# A nanobody against a Prevotellaceae PKD domain

A lone arginine stands in the middle of our site, on a face of strands, with glutamates, a histidine and aromatic rings around it. The target is a PKD domain-containing protein from Prevotellaceae, possibly just one domain of it, and the binder is a nanobody. Every structure and binding effect you will meet was predicted by computer, and none was measured.

Here is the target: MTIDFDFTVAINDIAPGTVSIINKSKGGSQYEWTFEGGIPSTSNQQHPGTITFADGGEHKIHLRVFNGSKYEERTKTLTLQPPIQADF

And here is the starting nanobody: QVQLQESGGGSVQAGGSLRLSCVASGSISSIYNTDWYRQAPGKQRELVAGILRGGFTHYGDFVKGRFTISRDNAKNTVYLQMDSLKPEDTAVYYCAARTFGSDGRVIAYWGHGTQVTVSS

Structure prediction before any mutation:
């Protein structure tokens, strides 16, 4: 069993951002995702698709991959710039 | 900081039921996941069940539908309902609340454990 994933920001690194998750893990049977500050904030899907982050700053993206009662886990950090402020 | 306290352990006959409780206090909004583990003497600690903040759950293979994890957010409590207990379920059961450290590593806060004894 191997654990890895990537993510890409759909437009640019400015909040709010839509992020696509790419699961690269092999040999897993169940998945637990946590997207700190994301919508949705968790998923149990092998391929969670896209996650929206409303706020700037650092967001932790965490994966736990199971093979029965054994698991591996990995965390990566997404950093977004604060939302563009409009002055009128 | 998170503090956890387990309760609900005890002795039962095979086929019986117990409900374990794990009460959390402190910085509970930082918890993204709560797990139950167990450890019998001379064995490695093993994952029994877990529940994510969003409500998704996971169970170890040996559970086979006999246990149910749930959460009461009003009481900051995670429960493990254990039904159809077997002598091999005898162990100390621990809850763990999982948070993120500043370096992205998982930080787990552990309770002191509660003994479950299942006699044949």
């Amino acid at each position: 069993m191997t654990i890895d994933f990537d993510f890409t920001v759909a437009i640019n690194d400015i909040a709010p951002g839509t992020v696509s998750i790419i699961n690269k893990s092999k040999g897993g049977s169940q998945y637990e995702w946590t997207f700190e500050g994301g919508i949705p904030s968790t998923s149990n899907q092998q391929h969670p698709g896209t996650i929206t982050f409303a706020d700037g700053g650092e967001h932790k993206i965490h994966l736990r991959v199971f093979n029965g009662s054994k698991y591996e886990e990995r965390t990566k950090t997404l950093t977004l710039q604060p939302p563009i402020q409009a002055d009128f | 900081q998170v503090q956890l306290q387990e309760s609900g352990g005890g002795s039962v006959q095979a086929g019986g039921s117990l409900r374990l409780s794990c009460v959390a206090s402190g910085s509970i909004s930082s918890i993204y996941n709560t797990d139950w583990y167990r450890q019998a003497p001379g064995k490695q600690r093993e994952l029994v069940a877990g529940i994510l903040r969003g409500g998704f759950t996971h169970y170890g293979d040996f559970v086979k539908g006999r246990f149910t994890i749930s959460r009461d957010n009003a009481k900051n409590t995670v429960y493990l309902q254990m039904d159809s207990l077997k002598p091999e379920d005898t162990a100390v059961y621990y809850c763990a609340a999982r948070t993120f450290g500043s370096d992205g590593r998982v930080i787990a806060y552990w309770g002191h454990g509660t003994q479950v004894t299942v006699s044949s």

Numbering runs sequentially along each chain, without an antibody scheme. That arginine is the target's Arg64. A script chose the replacements, always in the binder, and each mutant was compared with the current lead, initially the starting nanobody.

## 1. His58Glu

With His58Glu, the binder may well have bound far less avidly, by the prediction. In CDR2, His58 had hydrogen-bonded to the target's Gln30 and rested against Phe66. The mutant had no reliable pose, but we can infer that a flexible, charged glutamate was a poor substitute for a ring beside phenylalanine.

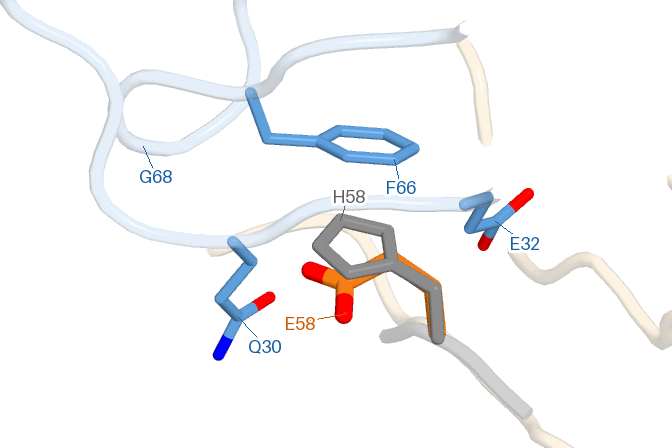
His58Glu near the target's Gln30, Glu32, Phe66 and Gly68, with the old side chain gray, the new one orange and target residues blue. Here and below, any dashes link polar atoms that lie close in one sampled model; a bond that most other predictions lack is treated as absent in the text.

## 2. Phe56Leu and Phe100Trp

With Phe56Leu and Phe100Trp, the modelled binder appeared to hold on less tightly. Phe56, in CDR2, had covered the target's Thr42, Ser43 and Asn44 loop. Phe100, in CDR3, had lain across Thr34, Glu36, Lys60, His62 and Thr75. One ring vanished and the other grew, the placement became uncertain, and we cannot apportion the blame.

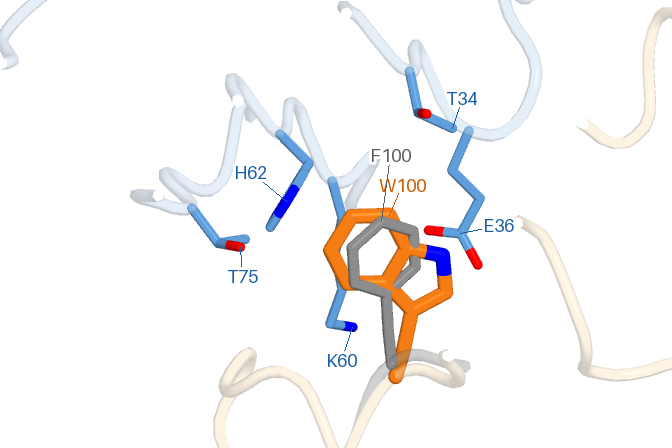
Phe100Trp with the target's Thr34, Glu36, Lys60, His62 and Thr75.

## 3. Tyr32Thr

After Tyr32Thr, predicted binding moved downward. This CDR1 tyrosine had leaned on the target's Thr34 and His62. No dependable pose emerged, though threonine was plausibly too short to cover that patch.

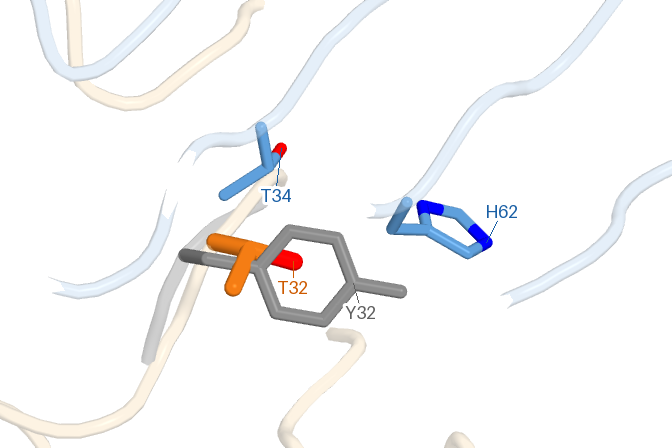
Tyr32Thr beside the target's Thr34 and His62.

## 4. Phe56Thr

With Phe56Thr, computed binding came out weaker than for the current lead. The model could not settle on a complex. A phenyl ring offers a broad face to the target's loop from Thr42 to Asn44, which a small, branched threonine probably could not match.

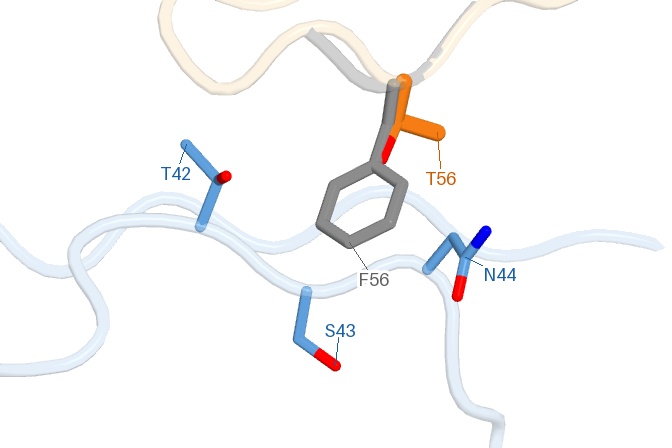
Phe56Thr at the target's Thr42, Ser43 and Asn44.

## 5. Gly54Ser

Gly54Ser appeared to compromise predicted binding severely, and left the pose in doubt. This CDR2 glycine had only grazed the target's Thr42, so lost contacts hardly explain it. Perhaps the loop needed a backbone shape that glycine adopts easily, or had no room for a side chain.

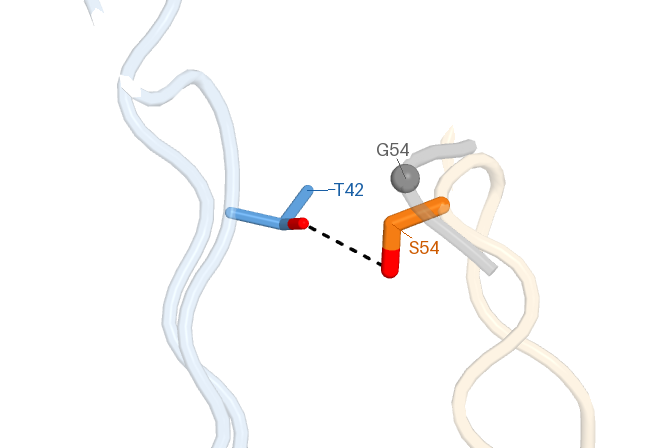
Gly54Ser next to the target's Thr42.

## 6. Phe100Val

With Phe100Val, the model suggested that the binder may well have bound far less avidly. It found no convincing pose. Valine kept the hydrophobic character, but presumably lacked the reach to span the target's surface from Glu36 to Thr75.

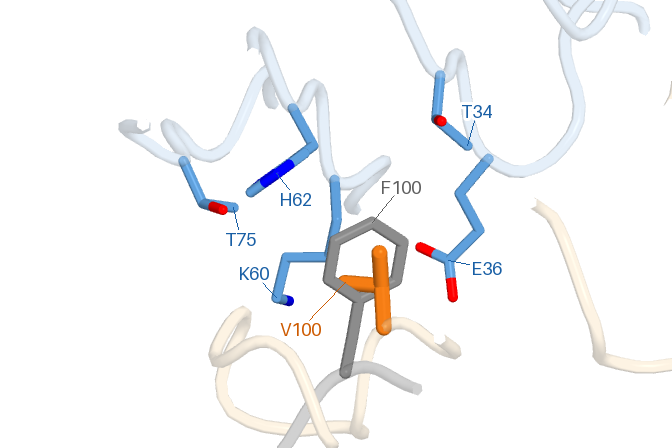
Phe100Val among the target's Thr34, Glu36, Lys60, His62 and Thr75.

## 7. Phe100Asp

With Phe100Asp, the binder appeared to bind much less tightly in the prediction, again without a trustworthy placement. Aspartate might have paired with the target's Lys60, but it also brought a negative charge toward Glu36. Taken with valine, this suggests that the patch needed a broad nonpolar surface.

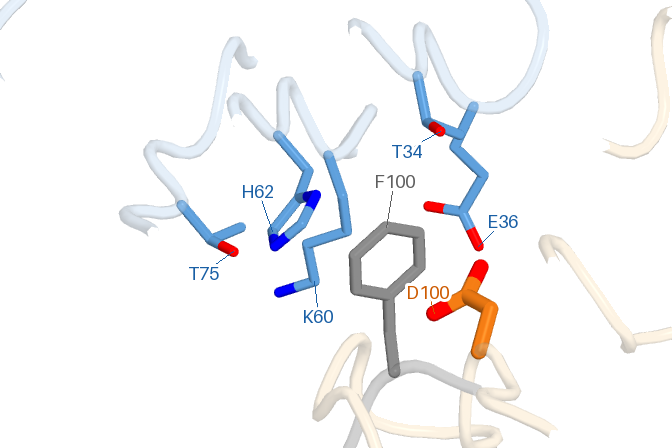
Phe100Asp laid onto the earlier design's pose, with the target's Thr34, Glu36, Lys60, His62 and Thr75.

## 8. Asp35Thr

After Asp35Thr, modelled binding moved sharply downward. Here we return to our arginine: Asp35, in CDR1, had formed a salt bridge with the target's Arg64. Neutral threonine cannot balance that charge, and the pose became unreliable, so the bridge was probably an anchor.

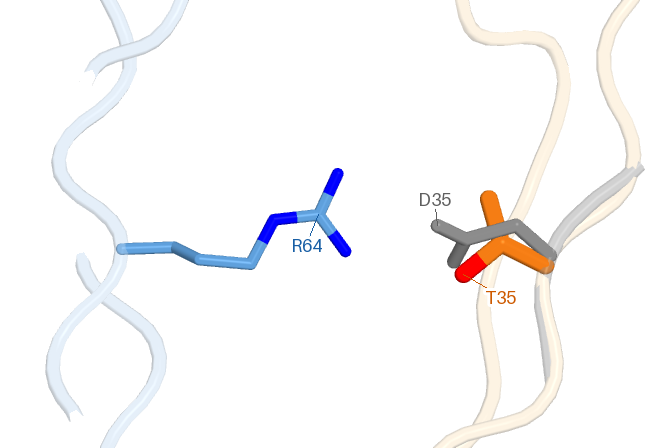
Asp35Thr opposite the target's Arg64.

## 9. Tyr32Arg and His58Leu

With Tyr32Arg and His58Leu, predicted binding came out far weaker. The rings that had met the target's Thr34 and His62 on one side, and Gln30 and Phe66 on the other, were both gone. With no credible pose, either replacement or both could have been responsible.

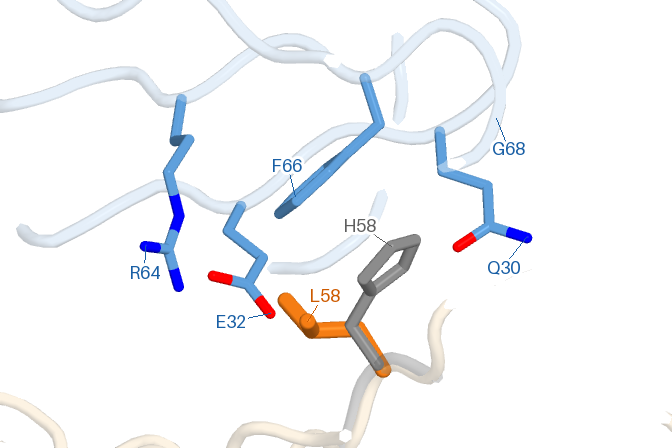
His58Leu laid onto the earlier design's pose, with the target's Gln30, Glu32, Arg64, Phe66 and Gly68.

## 10. Val106Leu

Val106Leu appeared to boost computed binding, and this mutant became the current lead. In CDR3, valine had only brushed the target's His62, whereas the longer leucine packed against it. Elsewhere, the binder's Gly54 backbone gained a hydrogen bond to the target's Thr42, while Tyr32 shifted from His62 toward Glu36 and both interface phenylalanines lost some contact. The benefit may have reflected this wider resettling.

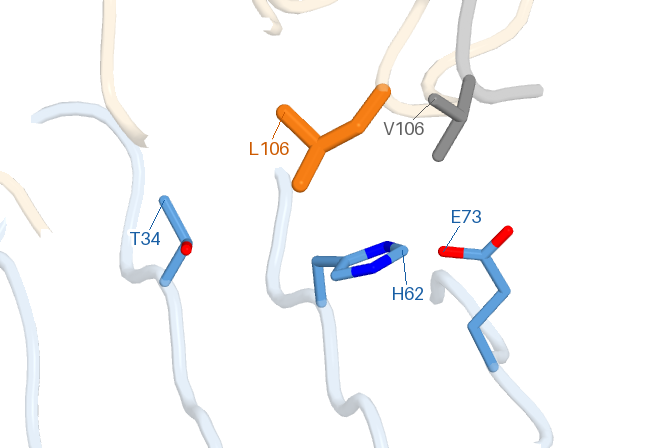
Val106Leu near the target's Thr34, His62 and Glu73.

## 11. Leu52His and Leu106Val

With Leu52His and Leu106Val, the binder may well have bound more avidly, as modelled, and we had a new lead. In CDR2, histidine kept leucine's packing on the target's Glu32 and Thr42 and added a hydrogen bond to Thr34. Back at valine, position 106 only skimmed the target.

Notice that this mutant differed from the start by Leu52His alone, so that gain belongs to histidine. A ring that can both pack and hydrogen-bond seems well suited to such a polar patch.

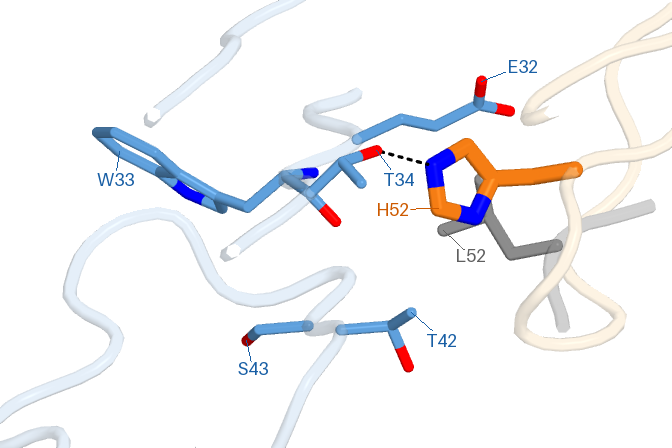
Leu52His with the target's Glu32, Trp33, Thr34, Thr42 and Ser43.

## 12. Ser102Asp

With Ser102Asp, the binder appeared in the prediction to bind about as tightly, so the lead stood. Both side chains at this CDR3 position made only glancing contact with the target's Lys60. An opposite charge nearby did not amount to a salt bridge.

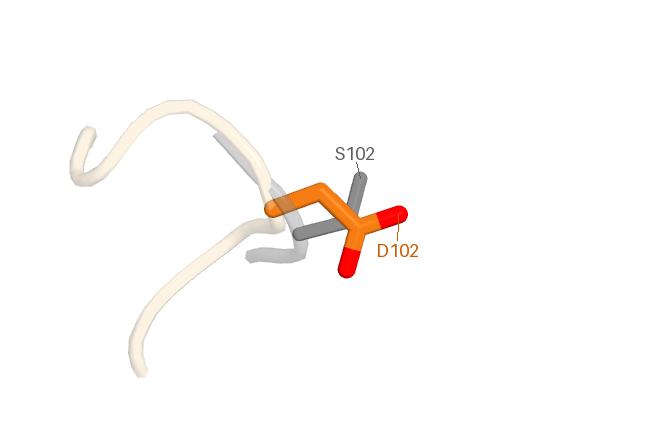
Ser102Asp, with no target residue close enough to be drawn.

## 13. His58Ile

After His58Ile, predicted binding moved steeply downward. In the current lead, the histidine rested on the target's Phe66, and isoleucine touched both Phe66 and Gln30. However, the binder's framework paid a price: Leu47 left the target's Tyr71, and Asp61 lost a hydrogen bond to the Ser69 backbone, although Tyr37 gained packing on Tyr71. The branched side chain may have disturbed how this edge sat.

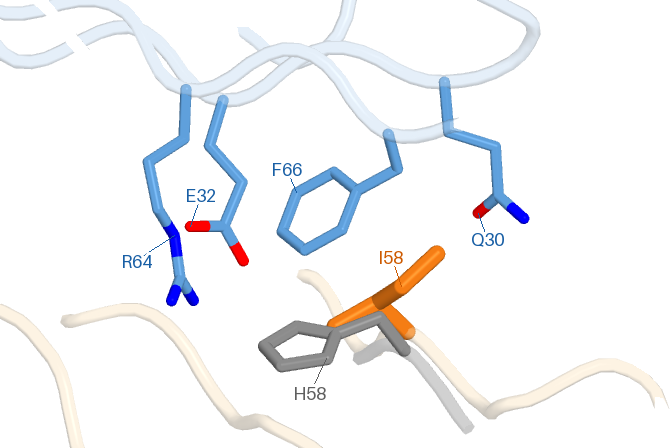
His58Ile with the target's Gln30, Glu32, Arg64 and Phe66.

## 14. Tyr32Leu

With Tyr32Leu, computed binding came out stronger, and the replacement was carried forward. By now, tyrosine had been both packing on and hydrogen-bonding to the target's His62. Leucine gave up the bond but nestled against Thr34 and His62. The binder's Arg53 also settled onto Thr34 and Thr42, while Phe100 traded Thr34 for Thr75. Leucine probably offered enough nonpolar bulk, unlike threonine, while letting its neighbors fit more closely.

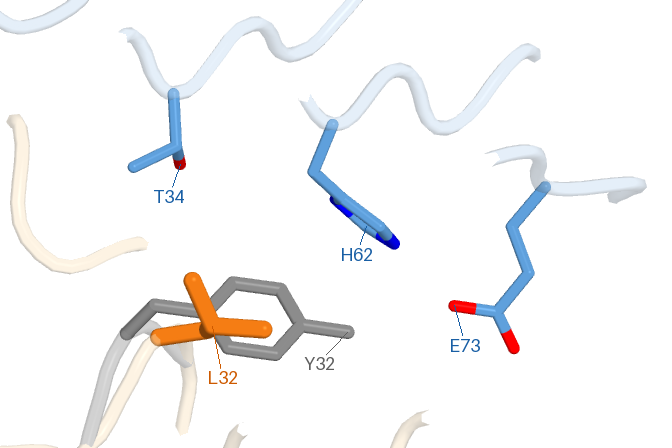
Tyr32Leu near the target's Thr34, His62 and Glu73.

## 15. Arg53Ser

Arg53Ser appeared to be neutral for predicted binding, and the lead kept its arginine. Serine all but lost this CDR2 position's packing on the target's Thr34 and Thr42, and the binder's Phe100 slipped off Glu36. Those contacts evidently counted for little in this design.

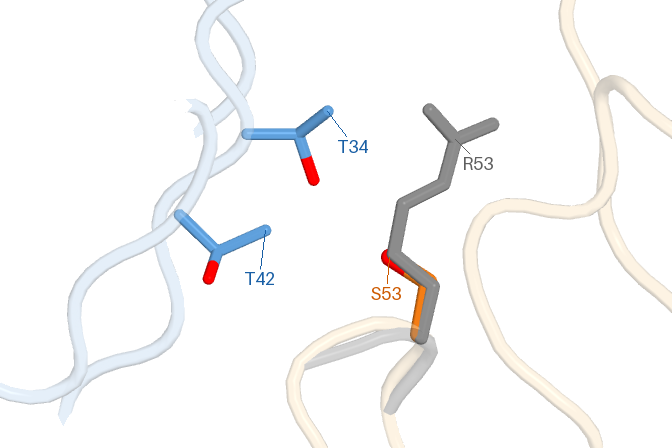
Arg53Ser beside the target's Thr34 and Thr42.

## 16. Phe56Gln and Val106Tyr

With Phe56Gln and Val106Tyr, the modelled binder may well have bound far less avidly. Glutamine hydrogen-bonded to the target's Asn44 and Tyr31 backbone, but abandoned the ring's contacts with Glu32, Thr42 and Ser43. Tyrosine reached further than valine and hydrogen-bonded to Glu73. Losing Phe56 would fit the earlier results, though the pair cannot be separated, and the new hydrogen bonds did not make up the difference.

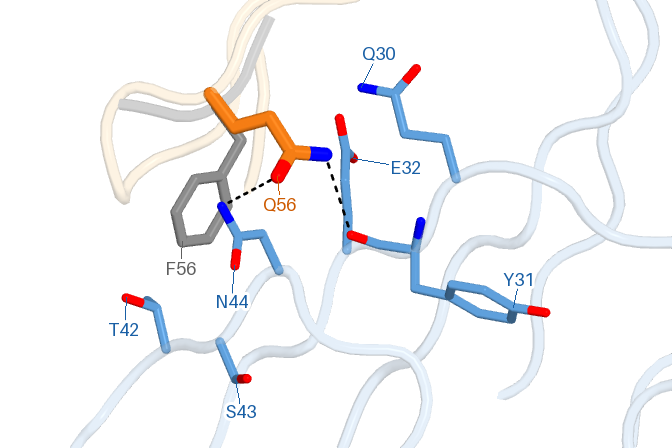
Phe56Gln with the target's Gln30, Tyr31, Glu32, Thr42, Ser43 and Asn44.

## 17. Asn33Asp and His52Leu

With Asn33Asp and His52Leu, the binder appeared to bind much less tightly in the model, with no secure pose. Asn33, in CDR1, had been only lightly touching the target's Arg64, and leucine could not keep histidine's hydrogen bond to Thr34. Earlier leads had docked with Leu52, so another acid near the binder's Asp35 may have contributed, but it was never tested alone.

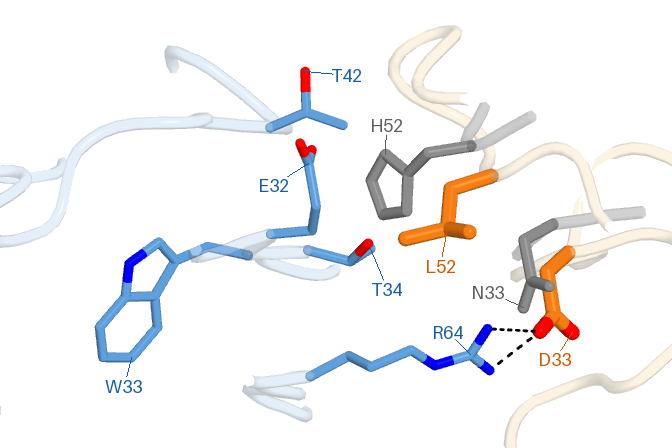
His52Leu and Asn33Asp with the target's Glu32, Trp33, Thr34, Thr42 and Arg64.

## 18. His58Tyr

After His58Tyr, predicted binding moved downward. Tyrosine kept the contact with the target's Phe66, added packing on Gln30 and hydrogen-bonded to the Gly68 backbone. These contacts do not explain the decline. It was milder than with glutamate or isoleucine, hinting that a flat ring helped and that histidine's size suited best.

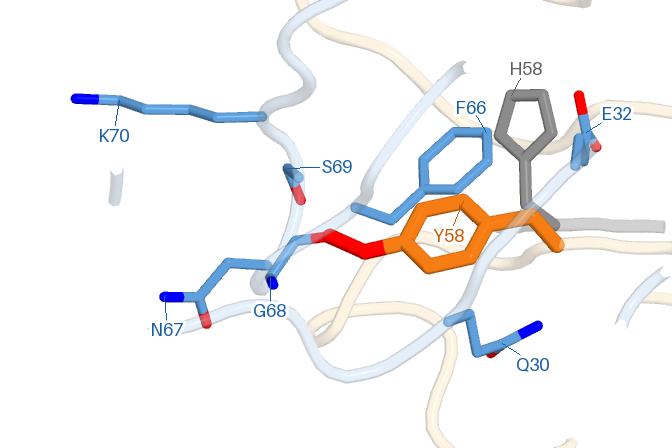
His58Tyr with the target's Gln30, Glu32, Phe66, Asn67, Gly68, Ser69 and Lys70.

## 19. Leu32Ile

With Leu32Ile, computed binding came out about equal to that of the current lead, which was retained. Isoleucine kept the target's His62 but let go of Thr34, which the binder's Phe100 picked up. Either medium-sized hydrophobic side chain seemed to serve.

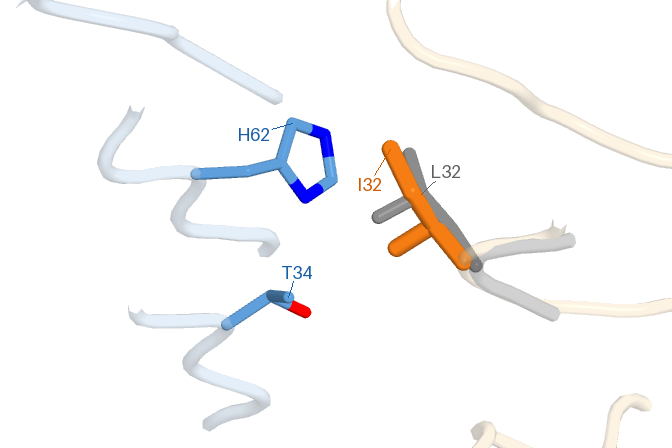
Leu32Ile beside the target's Thr34 and His62.

## What this target wants

The best design was mutant 14, carrying Tyr32Leu and Leu52His. Its predicted binding was far better than the start's, and its interface was modelled with confidence.

Here is its sequence: QVQLQESGGGSVQAGGSLRLSCVASGSISSILNTDWYRQAPGKQRELVAGIHRGGFTHYGDFVKGRFTISRDNAKNTVYLQMDSLKPEDTAVYYCAARTFGSDGRVIAYWGHGTQVTVSS

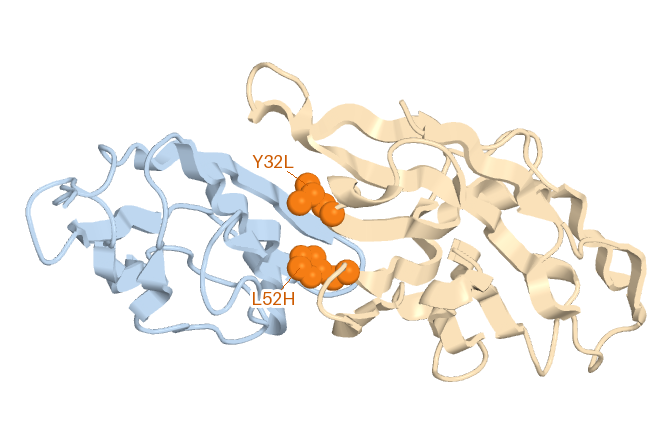
The whole final complex, with the target pale blue, the binder pale orange and side chains that differ from the start as orange spheres.

The predictions favor a binder with Asp35 facing the target's Arg64, Phe56 covering the loop from Thr42 to Asn44, and Phe100 spread over Glu36, Lys60, His62 and Thr75. They favor histidine at 52, bonding to the target's Thr34, histidine at 58 against Phe66, leucine or isoleucine at 32 against His62, and glycine at 54.

The binder's Arg98 formed a salt bridge with the target's Glu73, its Tyr37 and Leu47 met Tyr71, and its Asp61 bonded to Ser69, but none of these was varied. Binder positions 53 and 102 tolerated the replacements tried, and valine sufficed at 106.

What should we avoid? The predictions argue against removing the acid at 35, shrinking the phenylalanines, adding a side chain at 54, putting a short polar residue at 32, or replacing His58, even when the replacement offers an extra hydrogen bond.